Nanobody design against a DUF2249 domain-containing protein

A tyrosine on a beta strand, with a helix lying alongside, marked the site on the target, a DUF2249 domain-containing protein. The binder was a nanobody of 126 residues. All structures and effects on binding described here were computed, and none was measured.

Target sequence: MSHNCSHPVISEGVYPFDARGVAKRFRHAAIFGALDALHPGETMRFCNDHDPLPLLSQINGHFGASVRIEYVQRNPGEIVIDFKVLT

Starting nanobody sequence: EVQLVESGGGLVQPGGSLRLSCAASGRTFSTDDMAWFRQAPGQEREFVAGITPDGDRILYADSVRGRFTNSRDNSKNTLYLQMNSLRAEDTAVYYCAALELTRRSRSGRLIVEFYWGQGTLVTVSS

Predicted starting complex, target first:
Amino acid sequence: MSHNCSHPVISEGVYPFDARGVAKRFRHAAIFGALDALHPGETMRFCNDHDPLPLLSQINGHFGASVRIEYVQRNPGEIVIDFKVLT
Amino acid sequence: EVQLVESGGGLVQPGGSLRLSCAASGRTFSTDDMAWFRQAPGQEREFVAGITPDGDRILYADSVRGRFTNSRDNSKNTLYLQMNSLRAEDTAVYYCAALELTRRSRSGRLIVEFYWGQGTLVTVSS
């Protein structure tokens, strides 16, 4: 099964989030609000066209160890990152 | 254990310059994405500049583009931030950060781990 964010695959506890489909004005709030809403064991599968280093640092700074960050795919133009809620 | 130690902060007048350094120890520097962040009192830590392991891609926050230059010297395990044309709004504690991408999950995915320095204070005031 594909995990392409343009054609999201719904897995138990894994929720796709495509930043390209969210207006820039709302993007930070939508990402952080969605992460806050997830329970331990759940994952946001974040999709973007560029490597979002500023966002990764902000998530790390805000959530710390409670959210683990993993690159699923780090290809140019096709960045897929799992934000795994651990606690 | 990874340690990042920033230096070069101080008091400077508007329009002045400072050069910040971040020395890394306890791990291979040359494989990390490196970044500078800053935090003013009462505000969230904000991204300033980032640089890839080989230095082929350098990113800047819009607020510093054209005034700050981010660079690295992998032979010295050191990250640099040259700050020119400083403004009062650049006053902050500046942090060095490393993104370690060497660990993999059981499924083979790259785990992102951050290491942060203690910070160095930059004050821009007349």
């Amino acid at each position: 099964m594909s995990h392409n964010c343009s054609h999201p695959v719904i897995s138990e506890g894994v929720y796709p989030f495509d930043a390209r489909g969210v207006a820039k004005r709302f993007r930070h709030a939508a990402i952080f609000g969605a992460l806050d809403a997830l329970h331990p064991g759940e994952t946001m599968r974040f999709c973007n066209d560029h490597d979002p280093l500023p966002l990764l640092s902000q998530i790390n700074g805000h959530f710390g160890a409670s959210v683990r960050i993993e690159y699923v795919q780090r290809n140019p133009g096709e960045i897929v990152i799992d934000f795994k809620v651990l606690t | 254990e990874v340690q990042l130690v920033e230096s070069g902060g101080g008091l400077v007048q508007p329009g002045g310059s400072l050069r910040l350094s971040c020395a890394a120890s306890g791990r291979t520097f040359s494989t990390d994405d490196m970044a500078w962040f800053r935090q003013a009192p009462g505000q969230e830590r904000e991204f300033v500049a980032g640089i890839t392991p080989d230095g082929d891609r350098i990113l800047y926050a819009d607020s510093v583009r054209g005034r700050f230059t981010n660079s690295r010297d992998n032979s010295k395990n050191t990250l640099y931030l040259q700050m020119n044309s400083l403004r009062a709004e650049d006053t902050a504690v500046y942090y060095c950060a490393a993104l370690e991408l060497t660990r993999r999950s059981r499924s083979g995915r790259l785990i992102v781990e951050f290491y942060w320095g203690q910070g160095t204070l930059v004050t821009v005031s007349s």

Residues are numbered sequentially along each chain, without an antibody numbering scheme. The tyrosine was the target's Tyr71. In the starting model, the nanobody's CDR3 loop ran along that strand, with Leu110 and Val112 forming backbone hydrogen bonds to the target's Tyr71 and Ile69. The nanobody's Phe37, Phe47, Phe114 and Trp116 lay against the target helix running from Pro54 to Asn60. Each step mutated the working design, meaning the best nanobody so far, and was compared with it.

Step 1. The mutations I111D and F114L both fell in CDR3. The nanobody's Ile111 had rested on the target's Arg68 and Glu70, and its Phe114 on the target's Leu56, Ser57 and Asn60. The pair was predicted to diminish binding and was dropped. No reliable complex emerged. An aspartate near the target's Glu70 may have been repelled, although the smaller side chain at 114 could also have mattered.

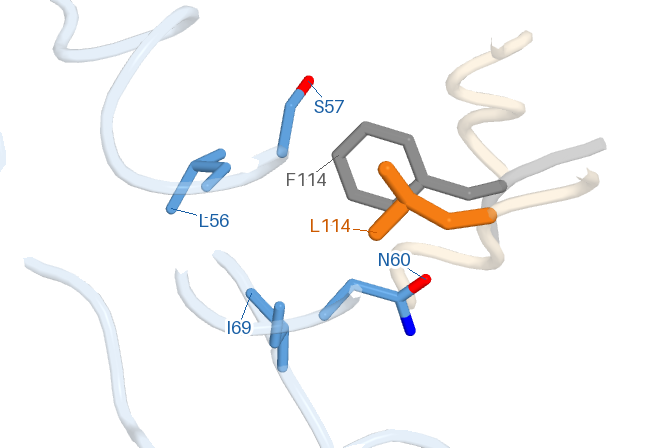
F114L beside the target's Leu56, Ser57 and Asn60, with the old side chain gray, the new one orange and target residues blue. These views use one predicted model apiece and draw its polar contacts as dashes; the text follows the consensus of the predictions, so the two can differ.

Step 2. D33F replaced a CDR1 aspartate that formed a salt bridge with the target's Arg74, while F114M replaced the ring lying on the target's Leu56, Ser57 and Asn60. Together they were predicted to boost binding, and both entered the working design. Phe33 settled on the target's Leu53, Pro54 and Ser57, and Met114 kept Ser57 and Asn60. The nanobody's Val112 now reached Leu56, while its Phe37 and Phe47 lost their earlier helix contacts. Covering nonpolar helix surface plausibly outweighed the lost salt bridge, but neither mutation could be credited separately.

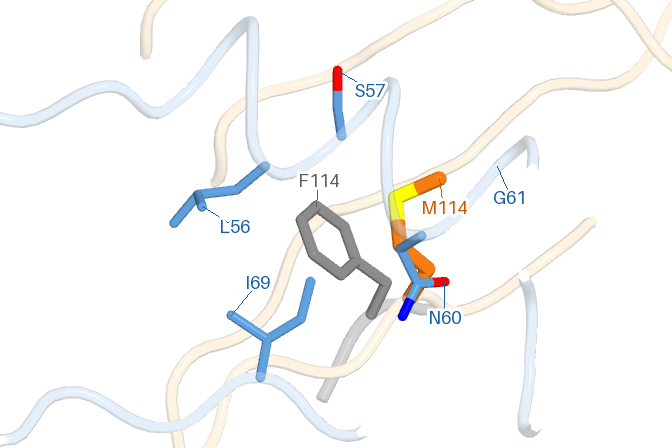
F114M with the target's Leu56, Ser57, Asn60 and Gly61.

Step 3. R109T changed a CDR3 arginine that formed salt bridges with the target's Glu70 and Asp82, while also lying near the like charge of the target's Arg45. Predicted binding diminished sharply, so the arginine stayed. The variant could not be placed with confidence. Threonine is short and neutral, and losing the acidic partners probably cost more than escaping the repulsion saved.

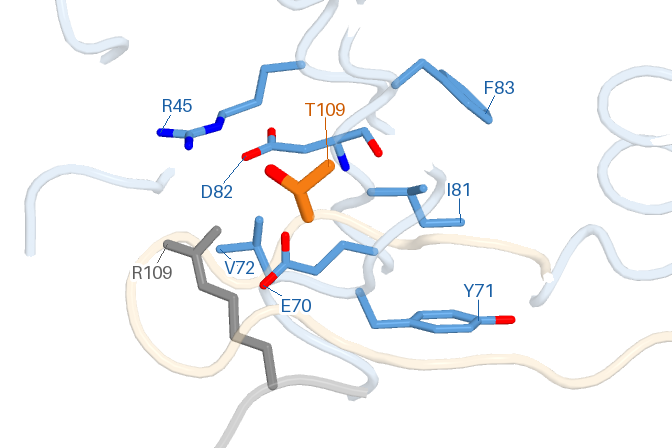
R109T, overlaid on the earlier pose, near the target's Arg45, Glu70 and Asp82.

Step 4. F33Y added a hydroxyl to the ring covering the target's Leu53, Pro54 and Ser57, and L59G removed a CDR2 side chain that touched Pro54. This combination was predicted to diminish binding greatly and was set aside. The modelled arrangement was too uncertain to read. Glycine gives up a nonpolar contact and loosens the backbone, making it a plausible cause, though the mutations were not separated.

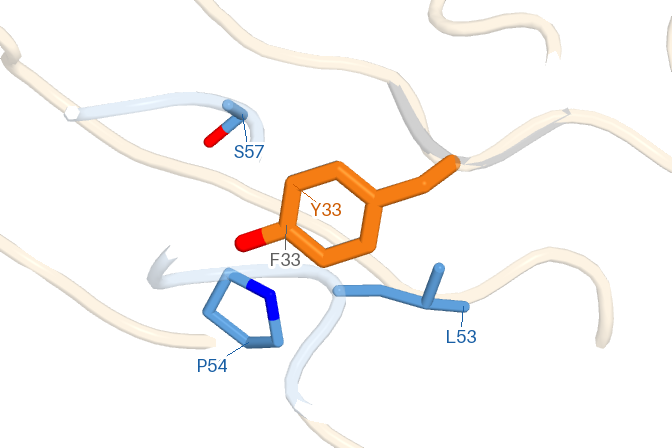
F33Y, overlaid on the earlier pose, with the target's Leu53, Pro54 and Ser57.

Step 5. The nanobody's Leu110, changed by L110G, had lain against the target's Tyr71 and Arg74 and shared a backbone hydrogen bond with Tyr71. The mutation was predicted to diminish binding severely, and leucine was retained. No dependable pose was found. Glycine can still make backbone hydrogen bonds, so the likely losses were the cover over the tyrosine and the stiffness that held the strands together.

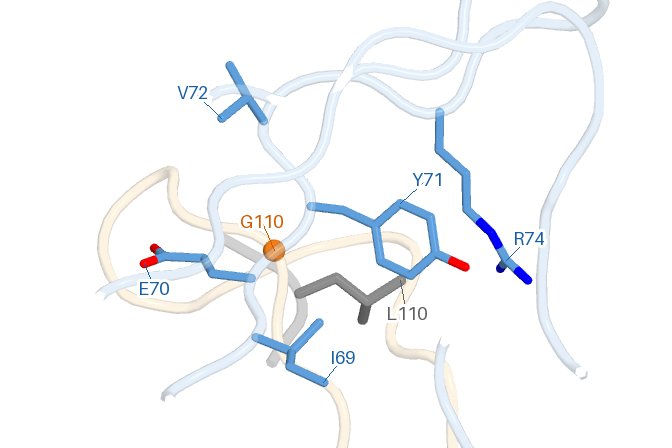
L110G, overlaid on the earlier pose, beside the target's Tyr71 and Arg74.

Step 6. R57S altered a CDR2 arginine that only grazed the target's Pro54, and R103P altered a CDR3 arginine with no lasting target contact. Predicted binding was essentially unchanged, and the working design stood. Neither new residue engaged the target consistently. The nanobody's Arg109 traded its salt bridge with the target's Glu70 for contact with Val72. Both mutated positions seemed peripheral, which would explain their tolerance.

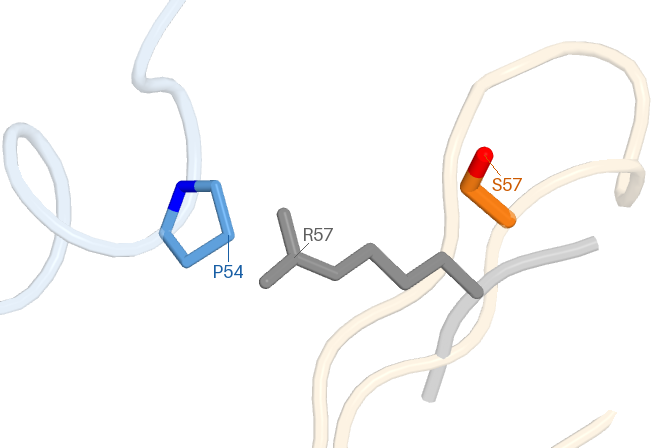
R57S near the target's Pro54.

Step 7. S107N exchanged one small polar residue for another in CDR3, where the serine had made no regular contact with the target. It was predicted to boost binding and was carried forward. Asn107 also stayed clear of the target, but the nanobody's Met114 gained a backbone hydrogen bond to the target's Asn60. Arg109 made the same trade as in step 6, so that shift was an unlikely explanation. An indirect effect on the loop's shape was possible.

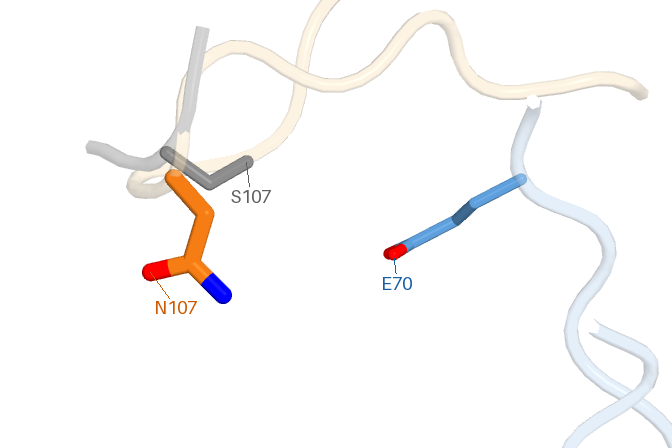
S107N with the target's Glu70.

Step 8. F33I and L110V put beta-branched residues in place of the ring on the target's Leu53, Pro54 and Ser57 and the leucine on its Tyr71 and Arg74. A large loss of binding was predicted, and neither was kept. The model gave no trustworthy placement. Both replacements were nonpolar but smaller, suggesting that reach and shape mattered at one position or both.

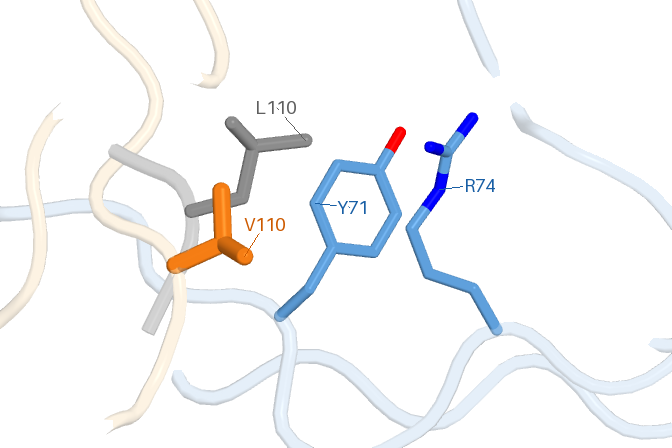
L110V beside the target's Tyr71 and Arg74.

Step 9. I111Y enlarged a CDR3 residue that only brushed the target's Arg68, Ile69 and Glu70. It was predicted to diminish binding markedly and was rejected. Tyr111 did lie against Glu70, and the nanobody's Leu101 gained contact with the target's Tyr71. However, the nanobody's Leu99 left the target's Leu53, and the backbone bond from Met114 to the target's Asn60 disappeared. The new ring may have shifted the loop at the expense of better contacts.

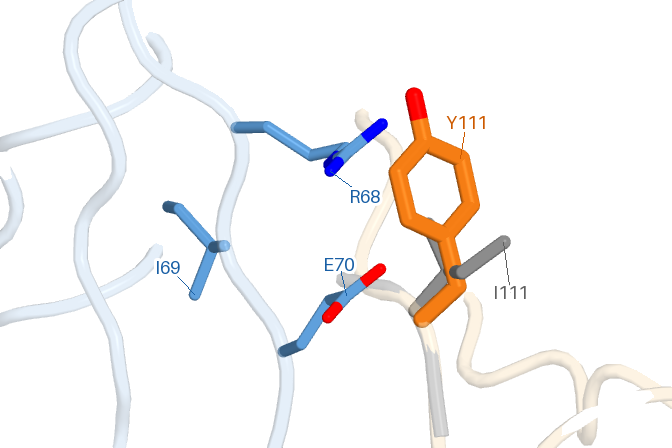
I111Y with the target's Arg68, Ile69 and Glu70.

Step 10. R106Y changed a CDR3 arginine that had no consistent partner on the target. M114I changed the methionine that touched the target's Ser57 and Asn60 and bonded to Asn60 through its backbone. The two were predicted to diminish binding steeply and were discarded. With no credible complex, the cause stayed open, although isoleucine's branch close to the backbone might have disturbed that bond.

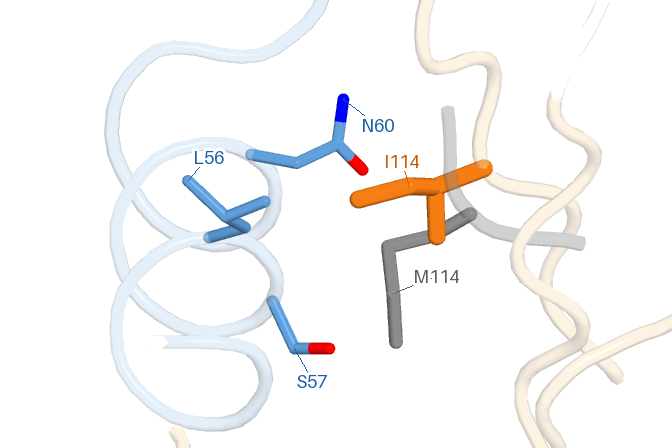
M114I beside the target's Leu56, Ser57 and Asn60.

Step 11. S105L replaced a CDR3 serine at the fringe of the target's Arg68 and Glu70. V112T replaced a valine nestled among the target's Leu56, Ile69 and Tyr71. Binding was predicted to diminish greatly, leaving the working design as it was. Leu105 found no lasting partner. Thr112 kept the backbone bond and contact with Ile69 and gained a hydrogen bond to the target's Asn60, but lost Leu56 and Tyr71, while Met114 lost its own bond to Asn60. A hydroxyl probably suited this nonpolar patch poorly, though S105L may have contributed.

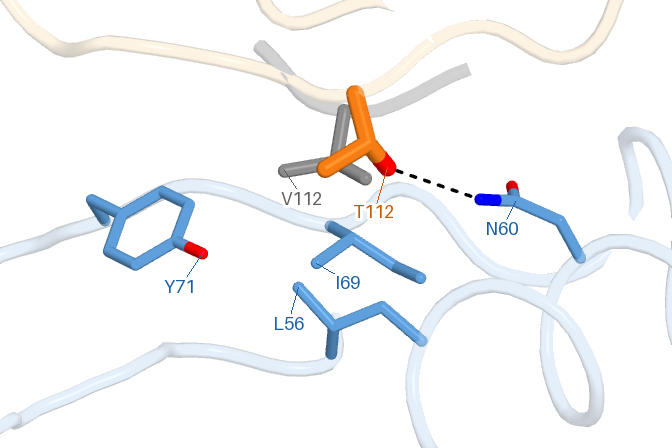
V112T among the target's Leu56, Asn60, Ile69 and Tyr71.

Step 12. F33I was paired with L59F. The nanobody's Phe33 had covered the target's Leu53, Pro54 and Ser57, and its Leu59 had touched Pro54. The prediction was for much diminished binding, so both were abandoned. Ile33 reached only Leu53, and Phe59 made no stable contact, leaving Pro54 without either partner. The nanobody also lost the contact of Val112 with the target's Leu56 and the backbone bond to Asn60. A flat ring at 33 appeared to span the helix better than a branched chain.

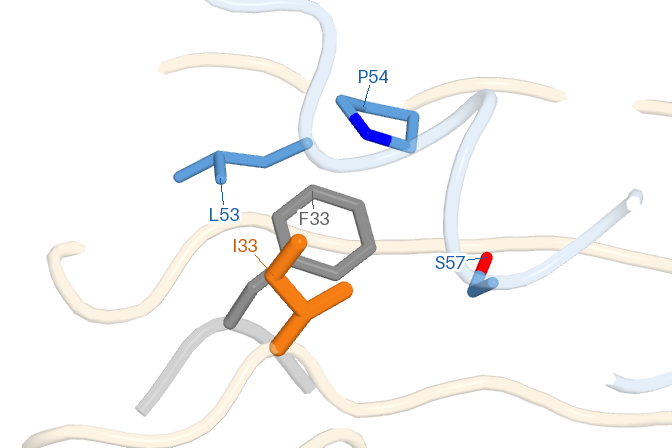
F33I with the target's Leu53, Pro54 and Ser57.

Step 13. L99W enlarged a CDR3 leucine seated on the target's Leu53, Leu56 and Ser57. Alongside it, R109T removed the arginine that lay on the target's Glu70 and Val72 and paired with Asp82. They were predicted to diminish binding heavily and were not adopted. The placement was unreliable. Since R109T alone had brought a large predicted loss in step 3, little could be concluded about tryptophan.

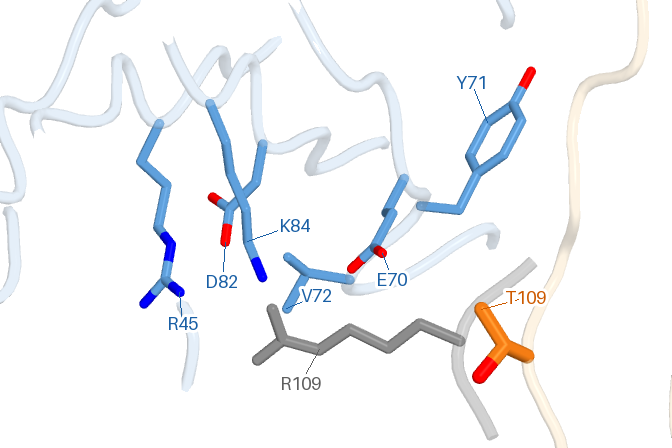
R109T, overlaid on the earlier pose, near the target's Glu70, Val72 and Asp82.

Step 14. L101I moved a side-chain branch in a CDR3 residue that lightly touched the target's Leu53, Tyr71 and Arg74. This mutation was predicted to diminish binding sharply, and Leu101 remained. No convincing complex formed in the model. Such faint contacts did not explain the size of the effect, and the leucine may instead have supported the loop's own fold.

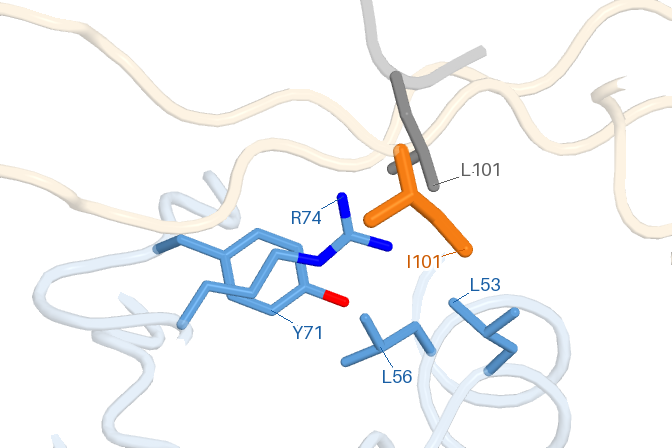
L101I, overlaid on the earlier pose, near the target's Leu53, Tyr71 and Arg74.

Step 15. L99Y and M114K both faced the target helix, where the nanobody's Leu99 had met Leu53, Leu56 and Ser57 and its Met114 had met Ser57 and Asn60. Predicted binding was greatly diminished, and the pair was dropped. The variant's position on the target was uncertain. A ring at 99 might have crowded the helix, or a charge at 114 might have been costly to bury.

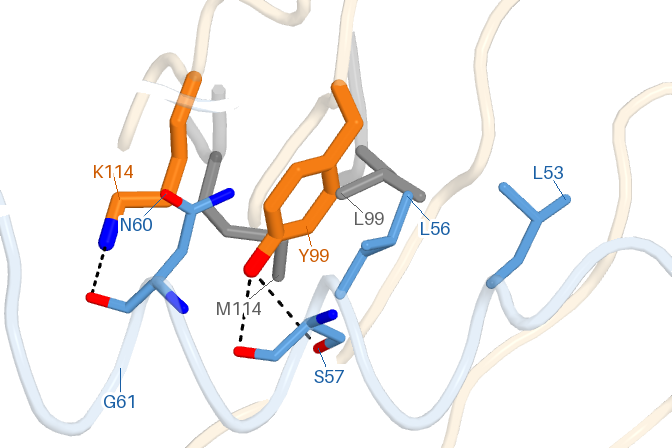
L99Y and M114K along the target's Leu53, Leu56, Ser57 and Asn60.

Step 16. I111H returned to the isoleucine that skimmed the target's Arg68, Ile69 and Glu70. Histidine was predicted to diminish binding severely and was not kept. No reliable pose resulted. As with tyrosine, a ring served poorly here, perhaps because isoleucine favors the extended backbone that its neighbors needed to pair with the target strand.

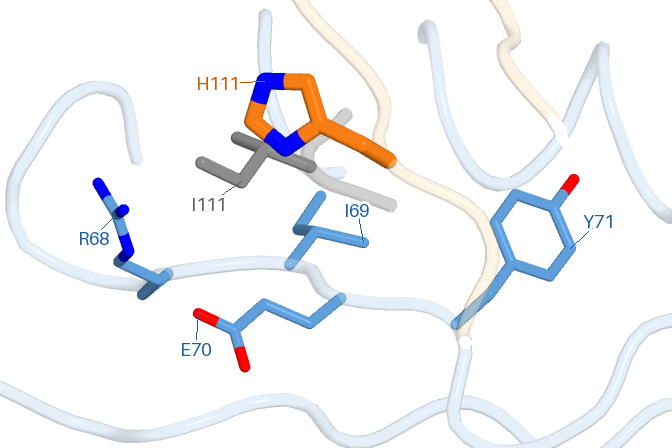
I111H, overlaid on the earlier pose, beside the target's Arg68, Ile69 and Glu70.

Step 17. S105T and E113R changed CDR3 residues with only glancing contacts, the serine with the target's Arg68 and Glu70 and the glutamate with its Asn60. A steep decline in binding was predicted, and both were rejected. The complex could not be modelled confidently, and the old contacts offered little explanation. Reversing a charge in an arginine-rich loop may have unsettled it.

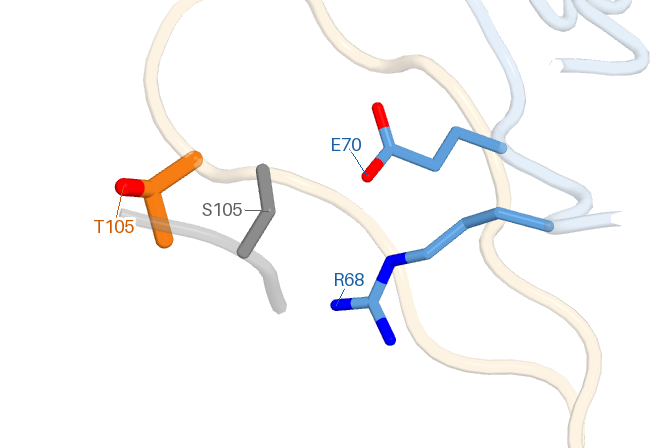
S105T, overlaid on the earlier pose, near the target's Arg68 and Glu70.

Step 18. I111V shortened the residue bordering the target's Arg68, Ile69 and Glu70, and M114F restored the original ring where methionine met the target's Ser57 and Asn60. These were predicted to diminish binding greatly and were discarded. The nanobody adopted a different pose, with Phe114 on the target's Phe26 and Ala30 and Val111 making no persistent contact. Valine also favors strands, so backbone preference could not be the whole story at 111 unless the ring at 114 caused the loss.

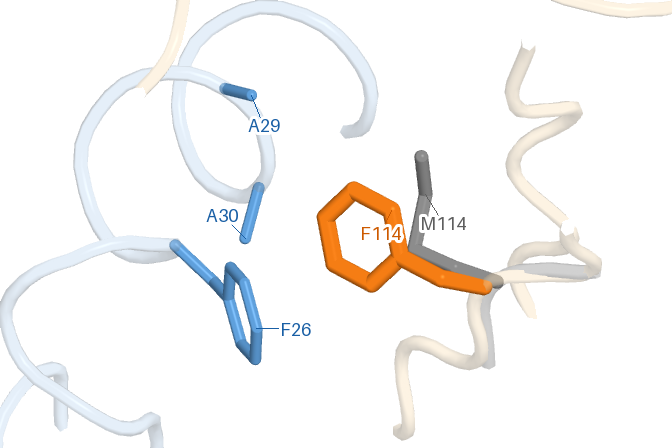
M114F near the target's Phe26, Ala29 and Ala30, with the old binder overlaid on the new pose.

Step 19. F33Y was combined with M114S. The nanobody's Phe33 had lain on the target's Leu53, Pro54 and Ser57, and its Met114 had touched Ser57 and Asn60, with a backbone bond to the latter. The pair was predicted to boost binding and joined the working design. Tyr33 kept the same helix contacts. Ser114 gave up Ser57 but retained the backbone bond and added a further hydrogen bond to Asn60. A small polar side chain plausibly suited that amide, although neither mutation was isolated. The tolerance of Tyr33 also pointed toward L59G as the trouble in step 4.

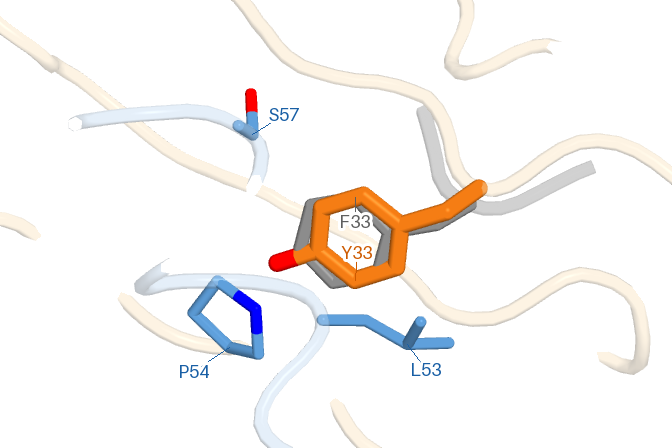
F33Y with the target's Leu53, Pro54 and Ser57.

The best design overall came from step 19 and differed from the start by D33Y, S107N and F114S. Its interface was modelled with confidence, and its predicted binding was far stronger than that of the starting nanobody.

Final nanobody sequence: EVQLVESGGGLVQPGGSLRLSCAASGRTFSTDYMAWFRQAPGQEREFVAGITPDGDRILYADSVRGRFTNSRDNSKNTLYLQMNSLRAEDTAVYYCAALELTRRSRNGRLIVESYWGQGTLVTVSS

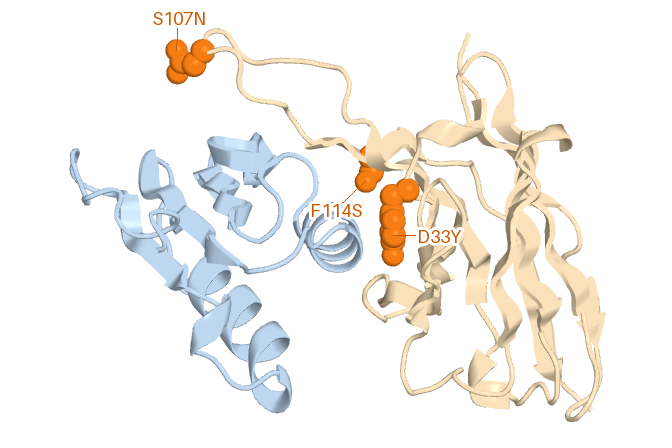
The whole final complex, with the target pale blue, the nanobody pale orange and the side chains that differ from the start as orange spheres.

Along the target's strands, the predictions favored a CDR3 that paired backbone to backbone with Ile69 and Tyr71. On the nanobody, that meant leucine at 110 to cover the tyrosine, valine at 112 to fill the nonpolar patch beside the target's Leu56, and arginine at 109 to reach the target's Asp82. Isoleucine at 111 and leucine at 101 were best left alone despite their light contacts, and asparagine at 107 appeared to help indirectly.

Along the target's helix, the predictions favored an aromatic ring at nanobody position 33 over Leu53, Pro54 and Ser57, with the leucines at 59 and 99 retained. They also favored a small hydrogen-bonding residue at 114 facing the target's Asn60, and the framework's Phe37, Phe47 and Trp116 completed the contact at the target's Gly61 and Gln58. The clearest mutations to avoid, each tested alone, were threonine at 109, glycine at 110, tyrosine or histidine at 111 and isoleucine at 101. Isoleucine at 33, rings at 99 and a polar residue at 112 also looked unfavorable, though that evidence came only from paired mutations.